Side-chain changes in a minibinder against a DUF433 protein

The binder covers a broad surface on a DUF433 domain-containing protein from a Chloroflexota bacterium. Part of this surface is formed by an early helix and the loops around it, and part by the later helices, where leucines lie among arginines and lysines. The binder is a miniprotein of 81 residues with four helices.

Target sequence: MLVFEKEQVPLHYDKYGAVRVIGSRVTLDTIVSFFEQGESPEEIVDGFPTLRRADVYAIVSYYLKNKTAVRAYLREREKRAKTLRKKVETRSNTRDLKKRLLARQTAK

Starting binder sequence: MSATARAKAEEGLDLLLAILQAVENGKLSADEAEEIWDANPNLSDVLMHSPVFPSSKPDEFVTIRDMLRDAGIIDEDEEEQ

This is the structural model for those sequences.
């Protein structure tokens, strides 16, 4: 006999206010971003090994049912991110820094 | 890796390197760098799962301070004089 019960969405707030997938570090921001760029839940799960297929489908379903609330959440986060990124110059030459970063990680 | 993931990983690497260089040049504190990086999870999530970012510890969270230390910008013992 099949049982039909409400299931909780596999999301939680971290201690800094970001919404993340339970059991993974991947955020709601990332899943929605990929989905809105045209990727299917299957393509999303293939790109992130720590995600479970059922969780990604549940999260996309939740987003589709709660677009207004999720979009408001993401809008505020993007506004903050945009303001913060103004503090950083993205056109600088970072080739030497990249080499140093990779060299130290390889040594470990 | 999808074209979307590749583009985001490259954007994430560009942002990460720009943040680290800003700290090295004295334009940002380590705390400010952490704040900026944490505000861009859709870039950091992709970069940390991408072959573009070499990591010997795939299950471990690498912080912005860890990366500053790995690049030689800060020293773990640099707090008190």
């Amino acid at each position: 006999m099949l049982v039909f019960e409400k299931e909780q969405v596999p999301l939680h707030y971290d201690k800094y206010g970001a919404v993340r997938v339970i059991g993974s570090r991947v955020t709601l921001d990332t899943i929605v971003s990929f989905f809105e760029q045209g990727e299917s839940p299957e393509e999303i799960v293939d790109g992130f090994p720590t995600l479970r297929r059922a969780d990604v489908y549940a999260i996309v379903s939740y987003y589709l049912k709660n677009k207004t609330a999720v979009r408001a959440y993401l809008r505020e986060r993007e506004k903050r991110a945009k303001t913060l990124r103004k503090k950083v110059e993205t056109r600088s030459n970072t080739r030497d820094l990249k080499k140093r970063l990779l060299a130290r990680q390889t040594a470990k | 890796m999808s074209a979307t993931a590749r583009a985001k990983a490259e954007e994430g690497l560009d942002l990460l390197l720009a943040i680290l260089q800003a700290v090295e040049n004295g334009k940002l504190s380590a705390d400010e760098a952490e704040e900026i990086w944490d505000a861009n999870p859709n870039l950091s999530d992709v970069l940390m799962h991408s072959p573009v970012f070499p990591s010997s510890k795939p299950d471990e969270f690498v912080t912005i301070r860890d990366m500053l230390r790995d690049a030689g910008i800060i020293d773990e013992d640099e707090e008190e004089q």

All structures here are computed, and each outcome comes from scoring a modelled interface, with nothing measured. Every variant is made from the baseline, the best design at that point, and is compared with it. Swaps always refer to binder residues.

1. P41H replaces a helix 3 proline that rests against target T27 and D29 and hydrogen-bonds to T30 through its backbone. Predicted binding is about the same, and the baseline stays. The histidine keeps T27 and forms hydrogen bonds with target R20 and R77, but gives up D29 and T30. The gains and losses probably cancel.

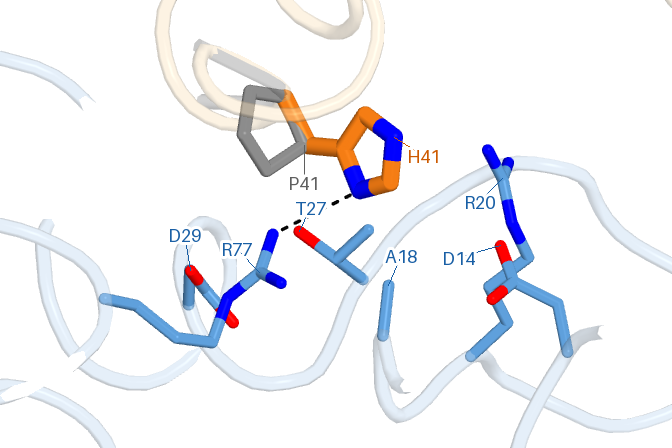
P41H near target R20, T27, D29 and R77, with the old side chain in gray, the new one in orange and target residues in blue. Here and below, any dashes link polar atoms that lie close in one sampled model; the text follows the consensus of the predictions, so the two can differ.

2. I36V shortens a helix 2 side chain lying against target L84, K87 and V88. D70E lengthens a helix 4 acid that pairs with target K108 and bonds to R104 through its backbone. Predicted affinity hardly changes, and neither swap is kept. The valine reaches only L84, and the glutamate retains only the backbone bond. A new salt bridge between binder E32 and target K87 may offset these losses.

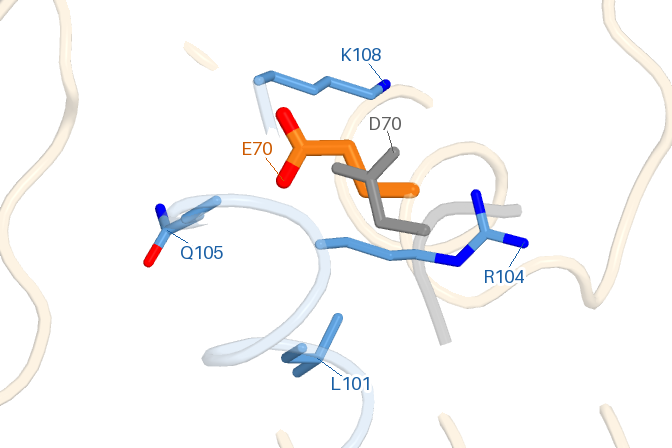
D70E with target L101, R104, Q105 and K108.

3. L17I alters a helix 1 leucine seated against target T94, L97 and K98, while N40D adds charge to a loop residue hydrogen-bonded to target R85. The pair is predicted to weaken binding and is dropped. Locally both look favorable: isoleucine adds target L101, and aspartate forms a salt bridge with R85. However, binder Q21 loses target S92 and T94, and binder E24 loses its salt bridge with R100. A shift of helix 1 may be the cost, though neither swap can be singled out.

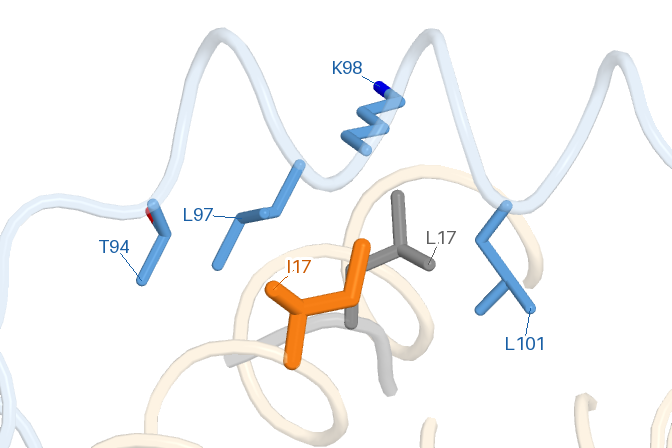
L17I with target T94, L97, K98 and L101, the old binder superposed on the new pose.

4. G72N and I73F change loop residues after helix 4 that only graze target R104 and L97, respectively. The variant scores level with the baseline and is set aside. The phenylalanine lies against target L101, while the asparagine finds no lasting partner. Hydrogen bonds from binder Q21, P41 and R69 disappear, perhaps cancelling the added hydrophobic contact.

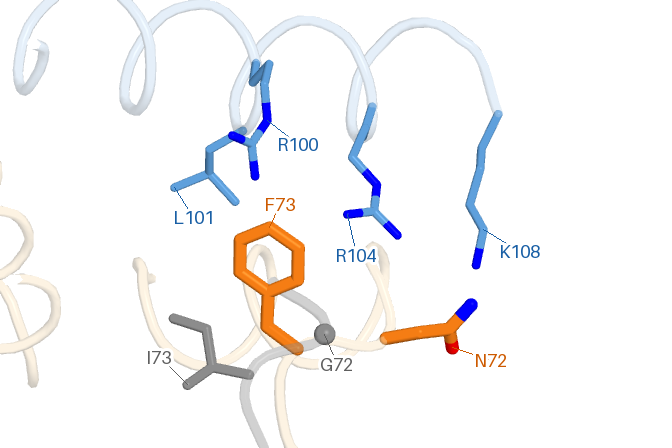
I73F and G72N with target R100, L101, R104 and K108, the old binder superposed on the new pose.

5. M67I places a branched side chain in helix 4, where methionine just brushes target L101. Predicted binding is essentially unchanged, so methionine stays. Isoleucine is equally marginal against L101, suggesting that this position contributes little with either residue.

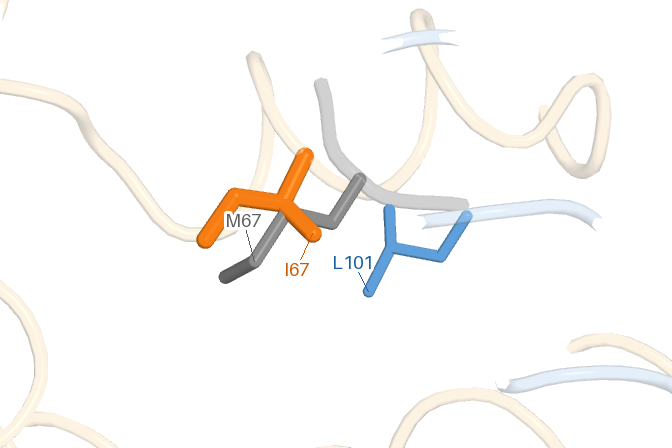
M67I beside target L101.

6. K8L removes a helix 1 lysine that hydrogen-bonds to target S33 and lies against F34. D38E extends a helix 2 acid in faint contact with target R77. Predicted affinity decreases, and the baseline is retained. Leucine keeps F34 but cannot bond to S33, while glutamate gains target Y16 and a salt bridge with R20. As in variant 3, binder Q21 and E24 lose contacts, so disturbance of helix 1 may outweigh the new charge pair.

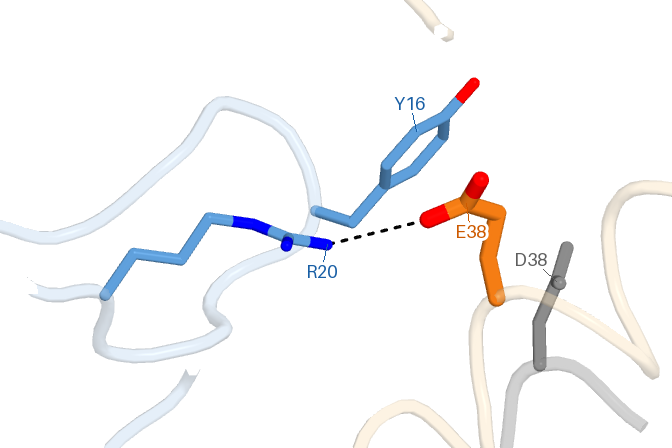
D38E with target Y16 and R20.

7. V52F enlarges a residue in the loop after helix 3 that has no persistent contact with the target. The swap is predicted to strengthen binding, and the variant becomes the baseline. The ring reaches target L102, which the valine did not. This is the only swap, so the gain belongs to it, plausibly through burial of more hydrophobic surface.

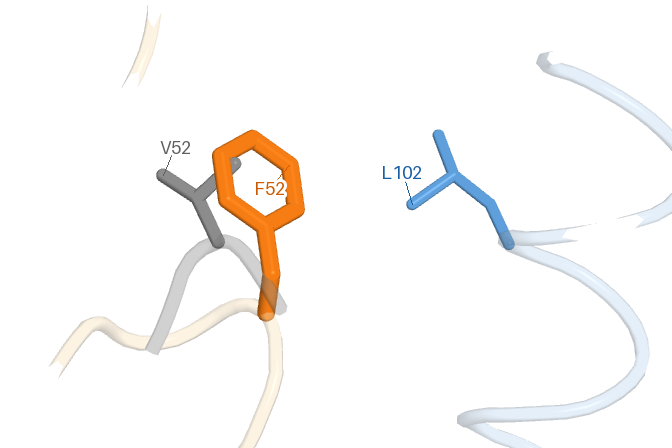
V52F beside target L102.

8. L17R puts a charge in place of the leucine against target T94, L97 and K98, and E24A removes the acid paired with target R100. The variant scores below the baseline and is discarded. Neither new residue holds a contact, and binder F52 loses target L102. Arginine is probably ill suited to a hydrophobic site flanked by positive charge, and alanine cannot form the salt bridge. Their separate costs are unknown.

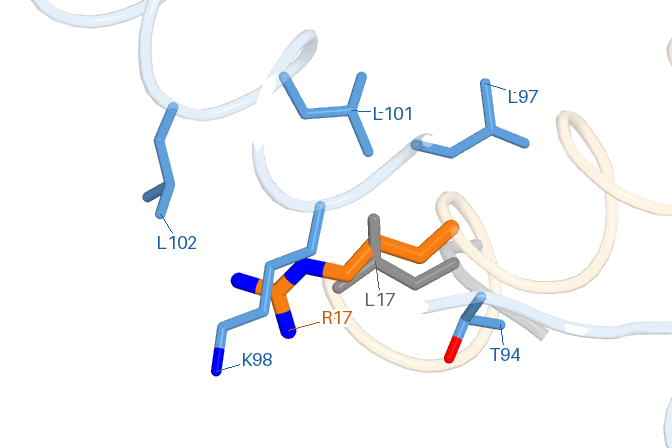
L17R with target T94, L97, K98, L101 and L102.

9. F61W enlarges a loop aromatic that leans on target R25. Predicted affinity stays roughly level, and phenylalanine is retained. Tryptophan meets the same arginine and gains no other partner, so the smaller ring appears sufficient.

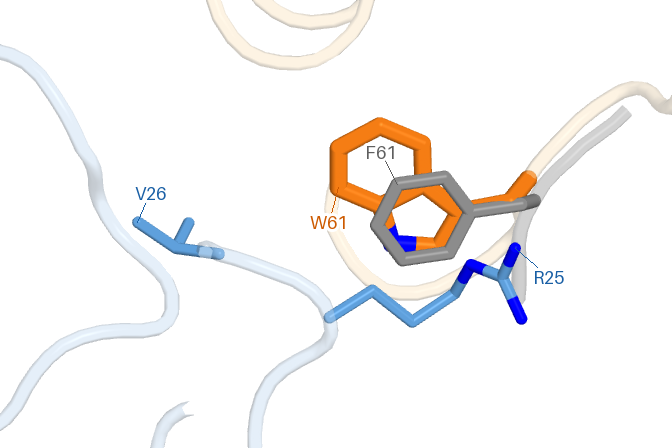
F61W with target R25 and V26.

10. A18Q lengthens a helix 1 residue touching target V88, and P41A replaces the proline at target T27, D29 and T30. Predicted binding is stronger, and both swaps enter the baseline. The glutamine lies along target R91 and hydrogen-bonds to the S92 backbone, while binder D14 gains a salt bridge with R91. The alanine keeps only T27. A closer fit to this target loop could explain the gain, but so could the removal of proline's constraint on helix 3.

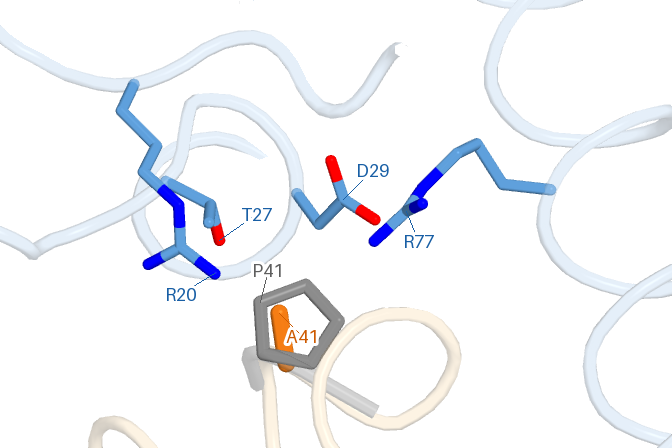
P41A with target R20, T27, D29 and R77.

11. T4R changes a helix 1 threonine that now only skims target Q37. In helix 3, V46H replaces a valine against target F34 and F48, and H49E replaces a histidine that touches F48 and hydrogen-bonds to T50. Predicted affinity decreases sharply, and none is carried forward. The arginine pairs with target E39, and the glutamate adds V26 while keeping F48 and T50. Histidine 46 loses F48, however, and binder D14 and Q18 leave target R91. Putting a polar ring and a new charge together beside the target's phenylalanines may be costly, but the contacts alone do not explain so large a drop.

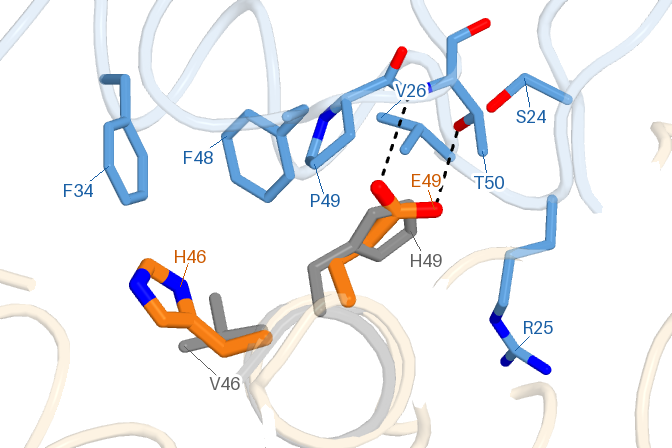
H49E and V46H with target V26, F34, F48, P49 and T50.

12. T4R and V46H return, again replacing the threonine near target Q37 and the valine against F34 and F48. They are joined by E60K, at a loop position with no regular target partner. The variant scores about even with the baseline and is not adopted. The arginine rests on Q37, the histidine trades F48 for a hydrogen bond to Q37, and the lysine stays unengaged. The first two swaps are thus tolerated here, which suggests that the previous drop involved H49E, alone or in combination.

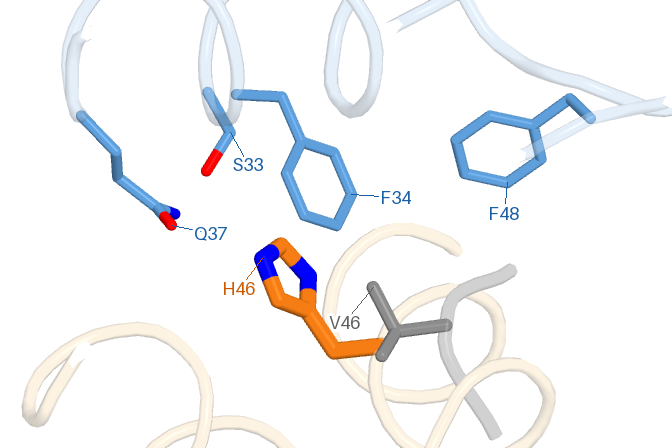
V46H with target S33, F34, Q37 and F48.

13. D14Q neutralizes the helix 1 acid paired with target R91. Predicted binding barely moves, and aspartate is kept. The salt bridge disappears, and binder Q18 shifts from target R91 and S92 to V88. The R91 contacts therefore seem replaceable, which makes them a less convincing explanation for the gain in variant 10.

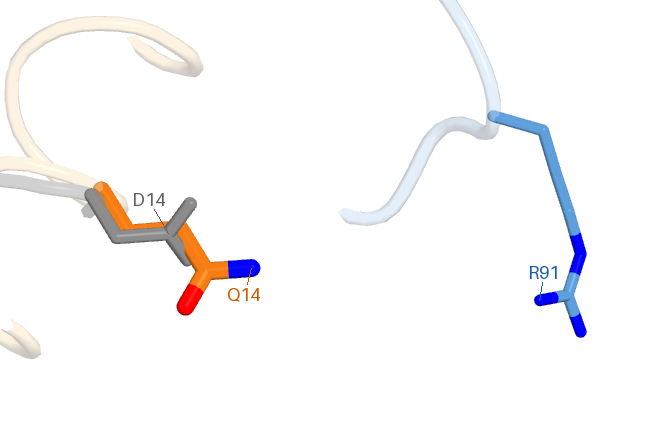
D14Q beside target R91.

14. I19F in helix 1 and P58D in a loop change residues in glancing contact with target V88 and T50, respectively. E34D shortens a helix 2 acid that pairs with target K15 and hydrogen-bonds to Y16. Predicted binding is weaker, so the baseline stands. The phenylalanine settles against V88, aspartate 34 keeps Y16 but loses K15, and aspartate 58 has no stable partner. The lost salt bridge or a loop loosened by removing proline could be responsible.

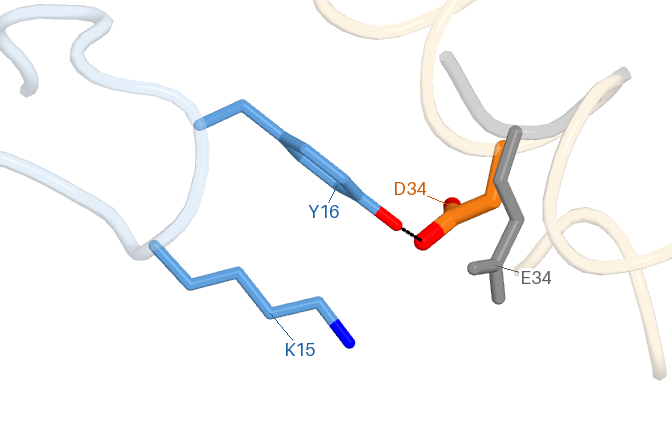
E34D with target K15 and Y16.

15. L20H replaces a helix 1 leucine against target L97. In helix 2, D31H changes an acid at the edge of target Y16, and E32D shortens one paired with target K87. The combination is predicted to weaken binding and is not kept. Histidine 31 gains contact with Y16, but histidine 20 leaves L97 and aspartate 32 hardly reaches K87. Losing both a hydrophobic contact and a salt bridge probably outweighs that gain.

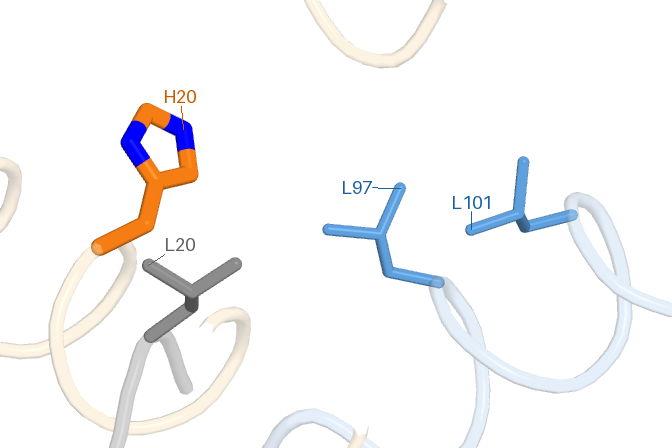
L20H with target L97 and L101.

16. T4R, near target Q37, and H49E, at target F48 and T50, are now combined with N42V, which removes a helix 3 hydrogen bond to target T30. Predicted affinity increases, and all three swaps are adopted. The arginine bonds to the Q37 backbone and pairs with target E39, and the valine rests on D29. The glutamate lies across V26, F48 and P49, bonding to both the side chain and backbone of T50. H49E is therefore not harmful in every setting. The drop in variant 11 may reflect its pairing with V46H, although N42V could instead be compensating here.

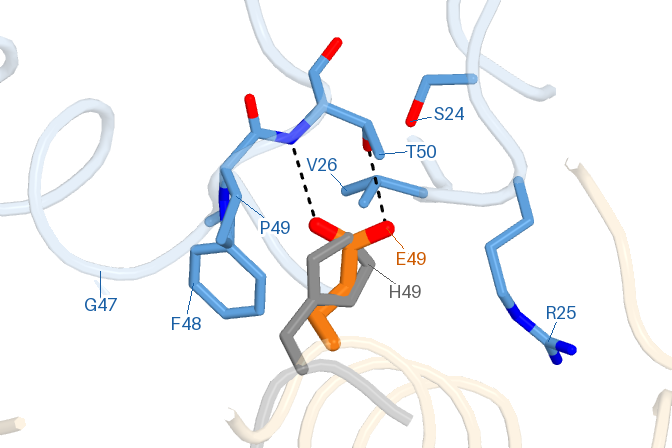
H49E with target R25, V26, F48, P49 and T50.

Variant 16 is the best design overall, carrying T4R, A18Q, P41A, N42V, H49E and V52F. It scores far above the starting binder, and its interface is modelled with confidence.

Final binder sequence: MSARARAKAEEGLDLLLQILQAVENGKLSADEAEEIWDANAVLSDVLMESPFFPSSKPDEFVTIRDMLRDAGIIDEDEEEQ

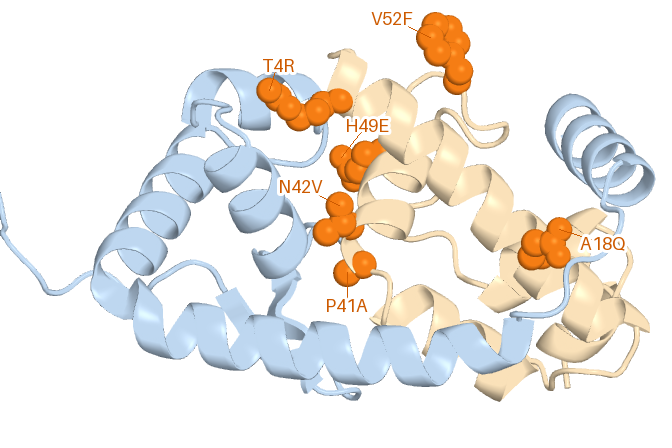
The final complex, with the target in pale blue, the binder in pale orange and side chains that differ from the start as orange spheres.

The predictions favor a binder that covers the target's hydrophobic patches and places acids against its many positive charges. Helix 3 is central to the modelled interface. Binder D45, never varied, bonds to target T27 and T30 and pairs with R20 and R25. Around it, the favored set is small nonpolar residues at binder positions 41 and 42, valine at 46 against target F34 and F48, and glutamate at 49 bonded to T50. Nearby, arginine at binder position 4 complements target E39.

On the target's later helices and the loop between them, the predictions favor leucines at binder positions 17 and 20 near target L97, and glutamine at 18 near S92. They also favor acids at binder positions 24, 32 and 35 facing target R100, K87 and R80. Most of these preferences rest on grouped swaps or contacts alone. Phenylalanine at binder position 52 is the only gain isolated to one swap, though its contact with target L102 is not a steady feature of the final model.

The predictions argue against charged or polar replacements for those leucines, shortening the binder's acids at 32 and 34, and combining histidine at 46 with glutamate at 49. A new salt bridge is not enough in itself, since variants that gained one while loosening the contacts of binder Q21 and E24 score below their baseline.